The target is a DUF4871 domain-containing protein from Bacillaceae, possibly a single domain of it.

Target sequence: MQNIDWEVSETFNSGSYVMRGLPEKIGLIDAPFKKSIVKKYMWHFWGDIPDGELTVLAIREGSNEIVPALIVPSPEEERFVWTYDSPGGPNNGADASLPSNMQLDKKGKWALLVYLGEKYFDNIVVEVN

Starting nanobody, numbered sequentially along the chain: QVQLQESGGGTVQPGGSLKLSCSAAPEITKSIKAMGWFRQAPGQEREFVAGILLSFGITYYADSVKGRFTISRDNAMNAVYLQMNSVKAEDTAVYYCAATPIGGSLRKAEEVSYWGQGTQVTVSS

Predicted complex (target, then binder):
Amino acid sequence: MQNIDWEVSETFNSGSYVMRGLPEKIGLIDAPFKKSIVKKYMWHFWGDIPDGELTVLAIREGSNEIVPALIVPSPEEERFVWTYDSPGGPNNGADASLPSNMQLDKKGKWALLVYLGEKYFDNIVVEVN
Amino acid sequence: QVQLQESGGGTVQPGGSLKLSCSAAPEITKSIKAMGWFRQAPGQEREFVAGILLSFGITYYADSVKGRFTISRDNAMNAVYLQMNSVKAEDTAVYYCAATPIGGSLRKAEEVSYWGQGTQVTVSS
Repeated sequence: MQNIDWEVSETFNSGSYVMRGLPEKIGLIDAPFKKSIVKKYMWHFWGDIPDGELTVLAIREGSNEIVPALIVPSPEEERFVWTYDSPGGPNNGADASLPSNMQLDKKGKWALLVYLGEKYFDNIVVEVN
Repeated sequence: QVQLQESGGGTVQPGGSLKLSCSAAPEITKSIKAMGWFRQAPGQEREFVAGILLSFGITYYADSVKGRFTISRDNAMNAVYLQMNSVKAEDTAVYYCAATPIGGSLRKAEEVSYWGQGTQVTVSS
């Protein structure tokens, strides 16, 4: 298990956007996370970016449970998945980017543990209200 | 050809323990990303029990079994096990091994690409 610093990740500027994450490494365009609401979030990656699929493991502060956070639309209902396709090319000042829908079902601080090609890349801590 | 093979079902007393096993055929073991267990009681839909994200070793559970059941995998990731502890009458069901080669969470029956034949677990005194 990765050691998580439970401080909400900093904001920084890239391109015309404010992002939340770690400058020069990983970021989401900053947008609120609301309990149990599916929203689209734009991932951004910098530096030596492993090839492969995006996997997101989500864990809430104080919980032992790791859950999926990524959402894929379906005709009946949206469903959780662990893994999306590989990131695309440069965007918004980042070396790679990828949109994803996400949902987190409880209030509090959450760590989003990010893997690219099954290799740990970094994490972002967000507050869900 | 059987792609998933369960074993270990049987009768167990309330509060007892039982261990289920599932083996994946060699031709699918490199392509599957998650394995797990669903169960079906008479007159009900198949419901998710437990899953494991094979490459990461991450386990996840239905609320009804959290703290009582443990899913695990072997080192070659071609078998998974369900350790059922503190079993209750409501755990009586046919247990199905399930696997998917797609990056789905394996939380809904529609995400399953491979099913086992099922093994009966009966909780009775």

All structures and substitution effects here are inferred from computer predictions, not measured.

## Design 1: Leu53→Gly/Ser55→Arg

In the binder's CDR2, Leu53 rests against target Trp82 and Ser55 hydrogen-bonds to target Glu118. In the Leu53→Gly/Ser55→Arg variant, predicted recognition of the target is far poorer, so the starting design remains the incumbent, the best so far. No reliable pose emerges. Glycine may leave Trp82 exposed, but either substitution could be responsible.

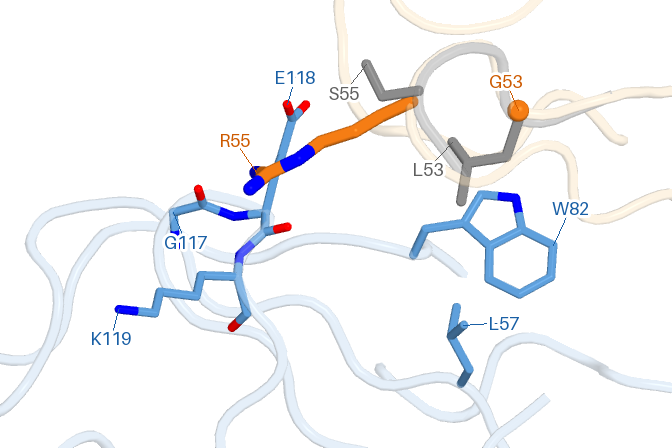
Leu53→Gly/Ser55→Arg overlaid on the earlier pose near target Trp82 and Glu118, with old side chains gray, new ones orange and target residues blue. Here and below, any dashes link polar atoms that lie close in one sampled model; the discussion ignores those that don't recur across predictions.

## Design 2: Leu53→Phe

This substitution puts an aromatic ring in place of the leucine touching target Trp82. The predicted consequence is strengthened binding, and this design becomes the incumbent. Phe53 keeps Trp82 and reaches target Thr55 and Leu57, while binder Phe56 also gains Leu57. The broader ring probably covers this largely nonpolar strand surface more fully.

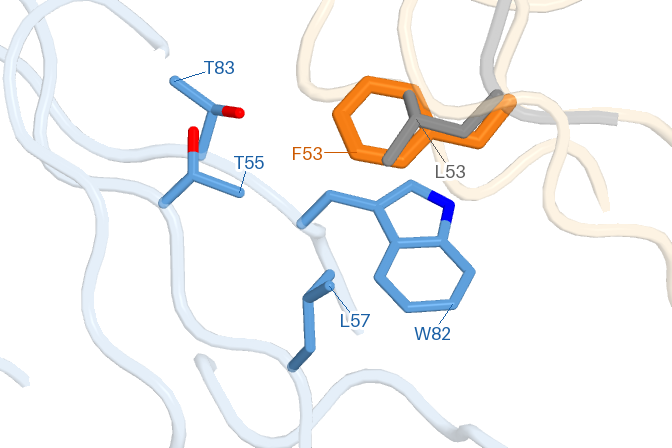
Leu53→Phe with target Thr55, Leu57 and Trp82.

## Design 3: Phe56→Ile

Phe56, in CDR2, lies against target Thr55, Leu57, Tyr115 and Glu118. Carrying Phe56→Ile, the binder is predicted to interact far more weakly than the incumbent. Its placement becomes uncertain. Isoleucine is hydrophobic too, but its shorter, branched shape probably cannot span the same patch.

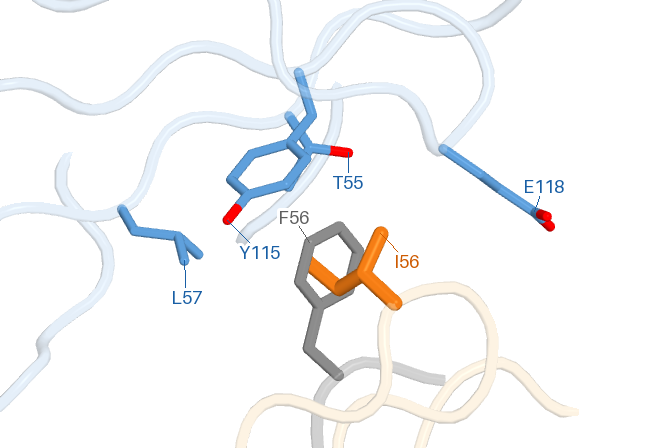
Phe56→Ile with target Thr55, Leu57, Tyr115 and Glu118.

## Design 4: Ser55→Arg

Here arginine alone replaces the serine that hydrogen-bonds to target Glu118. In this variant, modelled recognition is poorer. Arg55 forms a salt bridge with Glu118 and a hydrogen bond to the target's Gly117 backbone, but binder Phe56 loses contact with Glu118. An attractive charge pair may not make up for disturbing the neighboring ring.

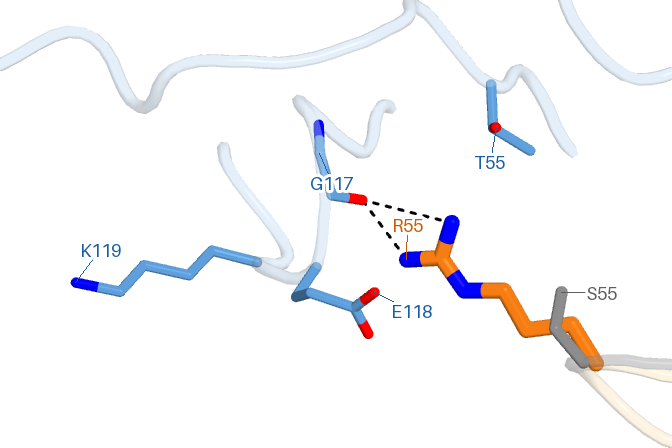
Ser55→Arg with target Gly117 and Glu118.

## Design 5: Gly104→Val

Gly104, in CDR3, makes a backbone hydrogen bond to target Trp82. The computed consequence of Gly104→Val is roughly preserved binding, and the incumbent stays. Valine leans on target Arg79 while the hydrogen bond drops away, so gain and loss may cancel.

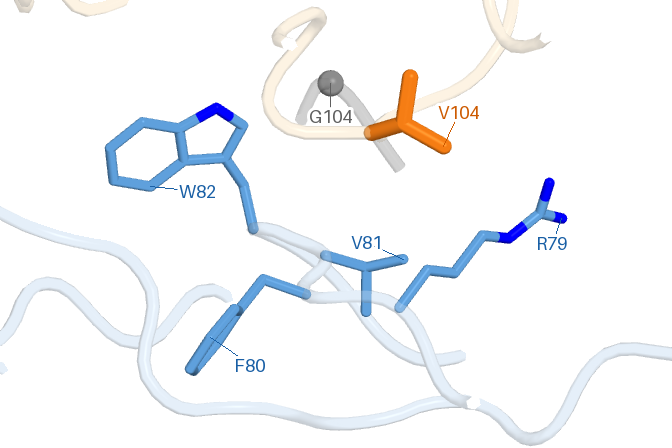
Gly104→Val with target Arg79 and Trp82.

## Design 6: Ile58→Arg

Ile58, in CDR2, nestles against target Leu57 and Ile66. With arginine there, the binder forms a predicted interaction far weaker than the incumbent's. No dependable pose is found, plausibly because a long, charged side chain suits these hydrocarbon neighbors poorly.

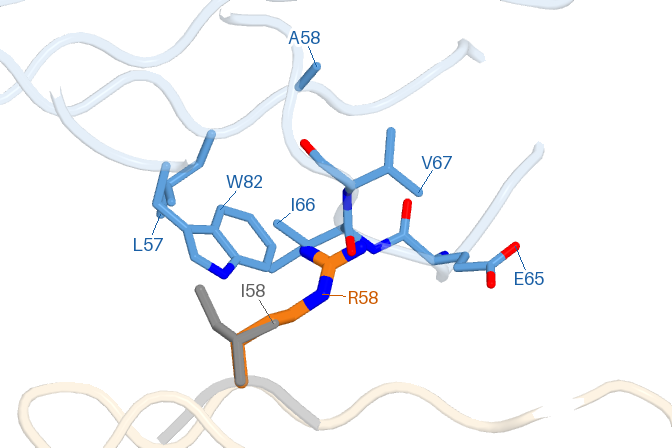
Ile58→Arg overlaid on the earlier pose near target Leu57 and Ile66.

## Design 7: Ile58→Phe/Glu111→Gly

Binder Ile58 contacts target Leu57 and Ile66, while Glu111 in CDR3 only grazes target Arg79 and Phe80. In the double variant, predicted recognition is much poorer. The binding arrangement is unresolved. Phenylalanine could crowd its site, or glycine could loosen CDR3, and the two effects cannot be separated.

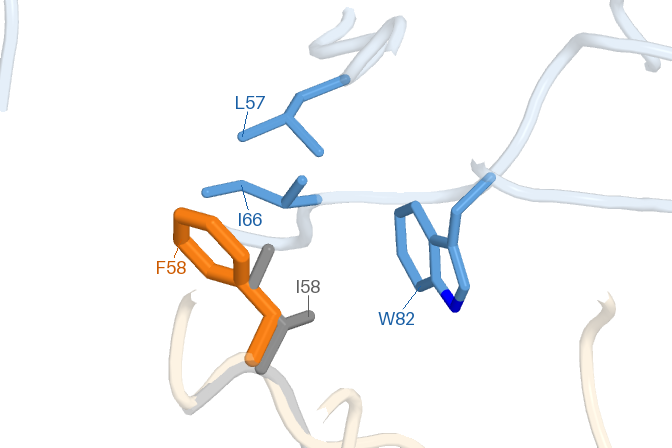
Ile58→Phe with target Leu57, Ile66 and Trp82.

## Design 8: Lys33→Ser

Lys33, in CDR1, forms a salt bridge with target Glu53. The expected consequence of Lys33→Ser is greatly weakened binding. The binder cannot be placed with confidence. Serine is too short and lacks the charge to keep that bridge, though lysine might also support the binder's own loops.

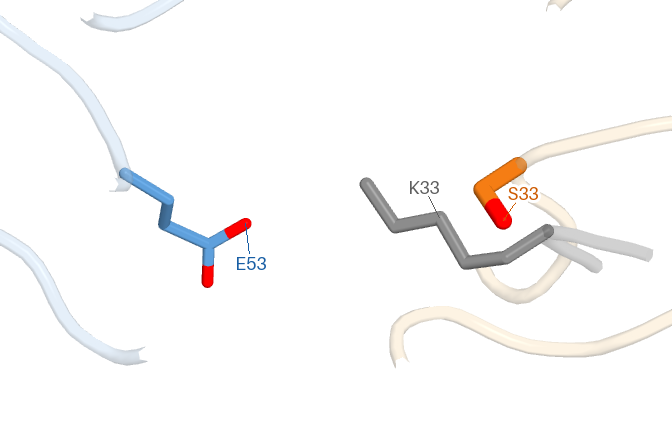
Lys33→Ser with target Glu53.

## Design 9: Gly103→Ala

Gly103, in CDR3, pairs its backbone with that of target Trp82. Carrying Gly103→Ala, the binder is predicted to interact more strongly than the incumbent, which it replaces. The backbone hydrogen bond survives, and binder Ile102 gains contact with target Arg79. Alanine may steady the loop by restricting its flexibility. Binder Lys33 loses its salt bridge here, so that bridge alone may not explain design 8.

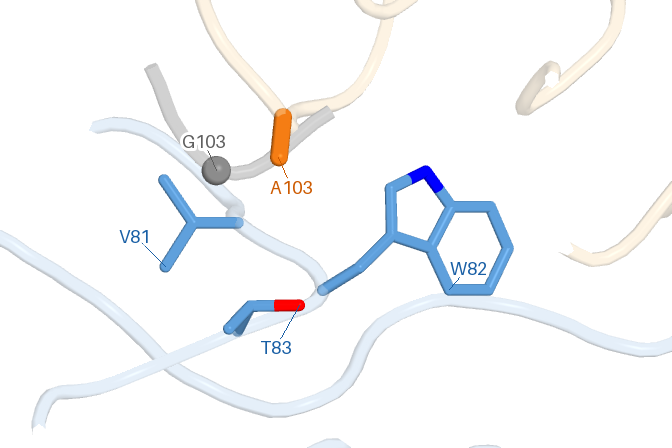
Gly103→Ala with target Val81, Trp82 and Thr83.

## Design 10: Ser55→Arg

Arginine again replaces the serine bonded to target Glu118, now with Ala103 present. In this variant, computed recognition is far poorer. Arg55 makes its salt bridge to Glu118, and binder Phe56 again loses that residue, supporting the idea that the two side chains compete.

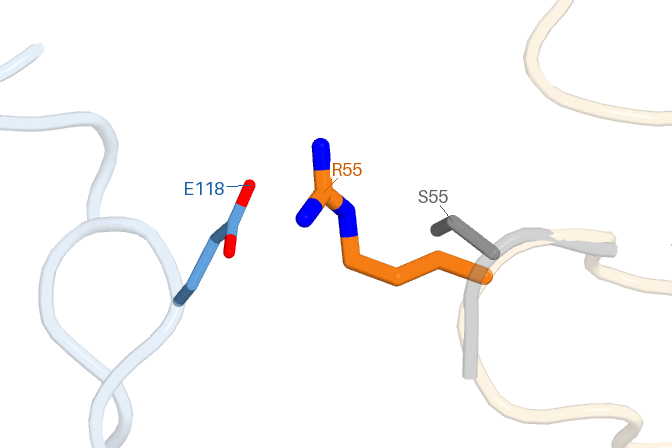
Ser55→Arg with target Glu118.

## Design 11: Gly104→Val/Ser105→Asp

In the incumbent's CDR3, Gly104 only brushes target Phe80, Val81 and Trp82, and Ser105 shares a backbone hydrogen bond with Phe80. The predicted consequence of substituting both is strengthened binding, making this the new incumbent. Val104 touches target Arg79 and hydrogen-bonds through its backbone to Trp82, while Asp105 settles against target Pro68. The loop may now sit more snugly. Valine alone was neutral before Ala103 arrived, but neither substitution is isolated in this background.

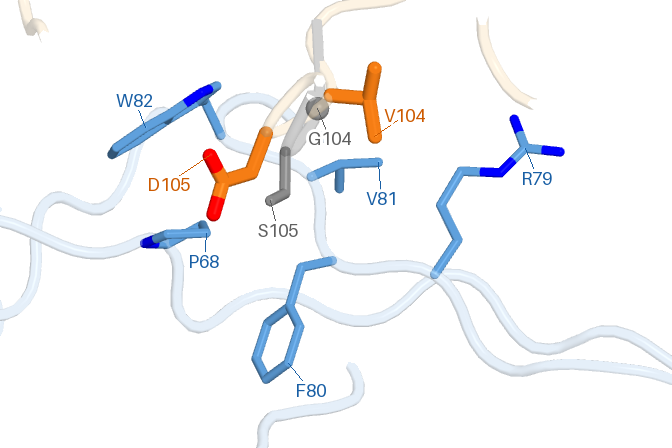
Gly104→Val/Ser105→Asp with target Pro68, Arg79, Phe80 and Trp82.

## Design 12: Phe53→Ile

Binder Phe53 now spans target Thr55 and Trp82. With isoleucine there, the modelled interaction is far weaker than the incumbent's. Ile53 keeps only Trp82. In CDR3, Val104 loses its hydrogen bond and Asp105 leaves target Pro68. New links from binder Asp105 to Trp82 and Glu111 to target Arg79 do not compensate, suggesting that the ring helps seat both loops.

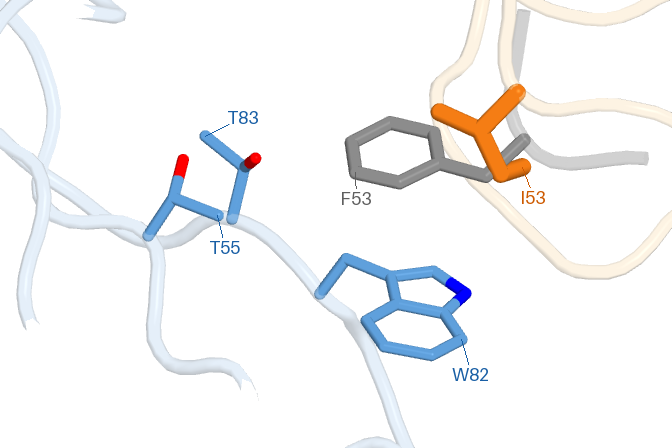
Phe53→Ile with target Thr55, Trp82 and Thr83.

## Design 13: Ser55→Arg/Thr100→Ser

Binder Ser55 hydrogen-bonds to target Glu118, while Thr100 in CDR3 has no lasting target contact. In the Ser55→Arg/Thr100→Ser variant, predicted recognition is poorer. Arg55 bonds to the target's Gly117 backbone, and Ser100 stays uninvolved. Binder Lys33 regains its salt bridge, but Val104 loses its hydrogen bond and Phe56 again loses Glu118. This resembles the earlier arginine results, though Ser100 may contribute.

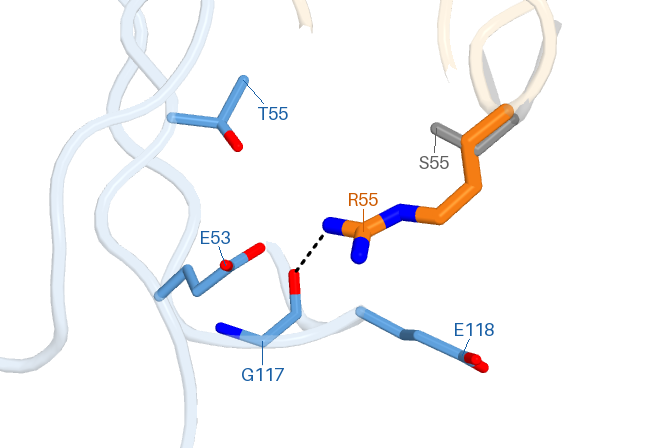
Ser55→Arg with target Gly117 and Glu118.

## Design 14: Val104→Ser/Asp105→Ser

Binder Val104 contacts target Arg79 and Trp82, and Asp105 contacts target Pro68. The computed consequence of making both serine is weakened binding. Ser104 keeps the backbone bond to Trp82, Ser105 pairs with the target's Phe80 backbone, and binder Glu111 moves against Arg79. Positions 104 and 105 lose their contacts with Arg79 and Pro68, which together may matter more than the restored backbone pairing.

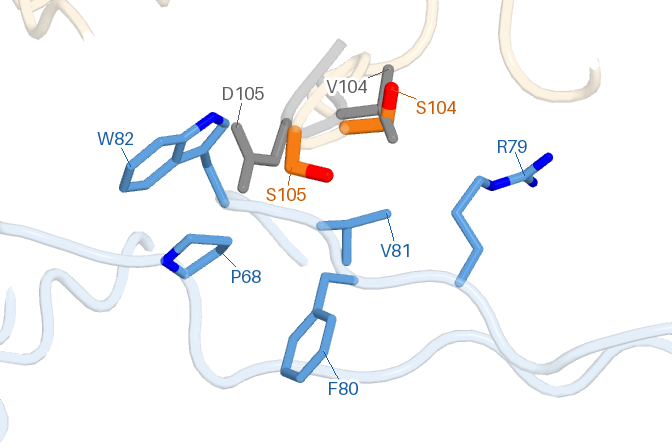
Val104→Ser/Asp105→Ser with target Pro68, Arg79, Phe80 and Trp82.

## Design 15: Phe53→His

Histidine replaces the phenylalanine that lies across target Thr55 and Trp82. Carrying it, the binder is expected to interact much more weakly than the incumbent. His53 retains Trp82 but misses Thr55, although binder Ile58 gains target Leu57. Aromaticity alone seems insufficient when the ring is smaller and more polar.

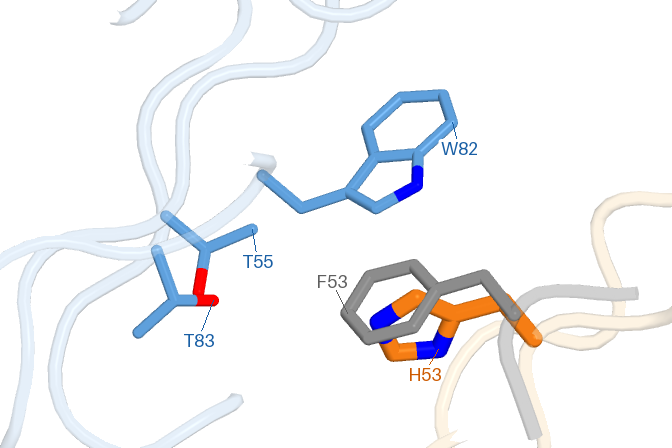
Phe53→His with target Thr55, Trp82 and Thr83.

## Design 16: Phe56→Tyr/Ile58→Leu

Binder Phe56 touches target Thr55, Tyr115 and Glu118, and Ile58 touches target Ile66 and Trp82. In the variant with both conservative substitutions, predicted recognition is far poorer. Yet those contacts all persist, Tyr56 adds a hydrogen bond to Thr55, and Leu58 reaches target Leu57. The contacts do not explain the loss or show which substitution causes it.

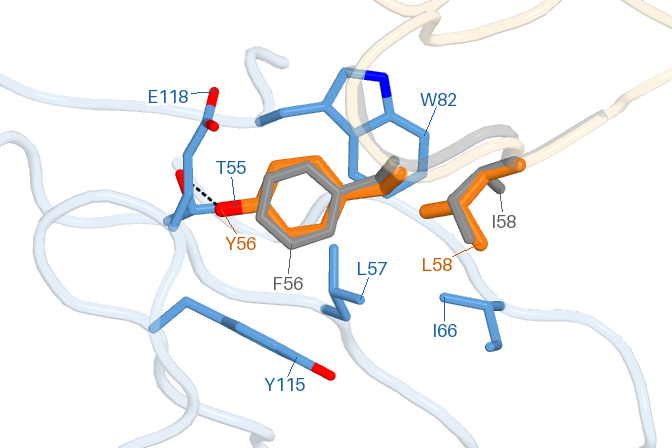
Phe56→Tyr/Ile58→Leu with target Thr55, Leu57, Ile66, Trp82, Tyr115 and Glu118.

## Design 17: Phe56→Val/Lys108→Tyr

Binder Phe56 covers target Thr55, Tyr115 and Glu118, while Lys108 in CDR3 forms a salt bridge with target Glu77. The predicted consequence of this pair is greatly weakened binding. Val56 retains only Tyr115, and Tyr108 finds no steady partner. Among other shifts, binder Lys33 regains its bridge, Ser55 loses its hydrogen bond and Ile58 leaves target Trp82. Losing the ring, the charge or both could account for the result.

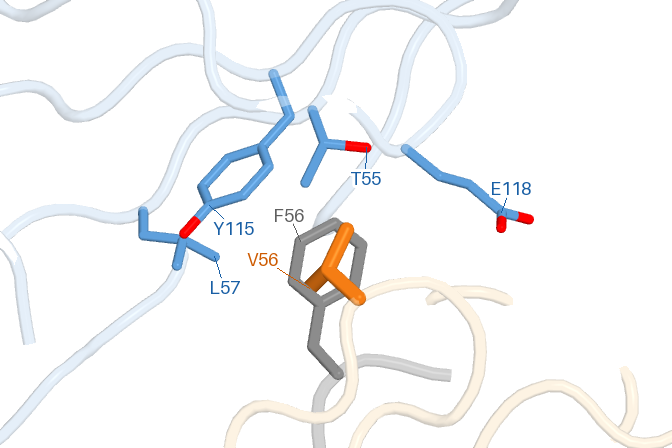
Phe56→Val with target Thr55, Tyr115 and Glu118.

## What the predictions favor

The best overall is design 11, carrying Leu53→Phe/Gly103→Ala/Gly104→Val/Ser105→Asp. Its predicted binding is far better than the starting nanobody's, and its modelled interface is moderately confident.

Final sequence: QVQLQESGGGTVQPGGSLKLSCSAAPEITKSIKAMGWFRQAPGQEREFVAGIFLSFGITYYADSVKGRFTISRDNAMNAVYLQMNSVKAEDTAVYYCAATPIAVDLRKAEEVSYWGQGTQVTVSS

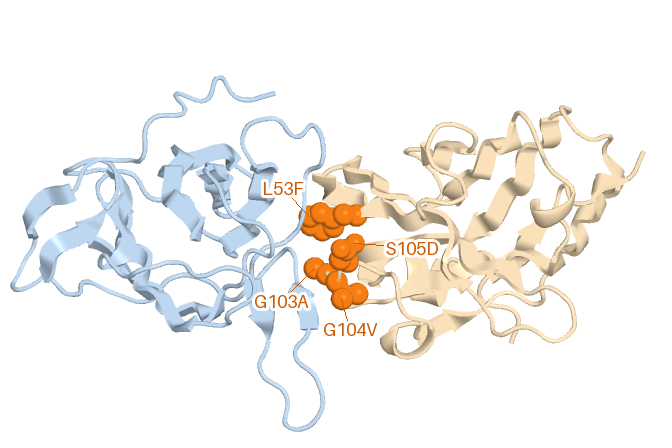
The whole final complex, with the target pale blue, the binder pale orange and side chains that differ from the start as orange spheres.

In CDR2, the predictions favor nonpolar side chains of particular shapes. Phenylalanine at 53 covers target Thr55 and Trp82, phenylalanine at 56 reaches target Thr55, Tyr115 and Glu118, and isoleucine at 58 meets target Ile66 and Trp82. Binder Tyr60, never varied, also rests on Trp82. At 55, a small serine bonded to Glu118 is preferred.

In CDR3, they favor alanine at 103, pairing with the target's Trp82 backbone and touching Thr83, followed by Val104 and Asp105 together against target Arg79 and Pro68. Binder Lys108 supplies a salt bridge to target Glu77, though its value is never tested alone. Lys33 in CDR1 appears worth keeping even without a persistent bridge.

The predictions argue against isoleucine or histidine at binder position 53, isoleucine at 56, arginine at 55 or 58, and serine at 33. Even conservative changes at 56 and 58 fare badly together. On this target, an added salt bridge or hydrogen bond seems a poor trade for disturbing the close fit of CDR2.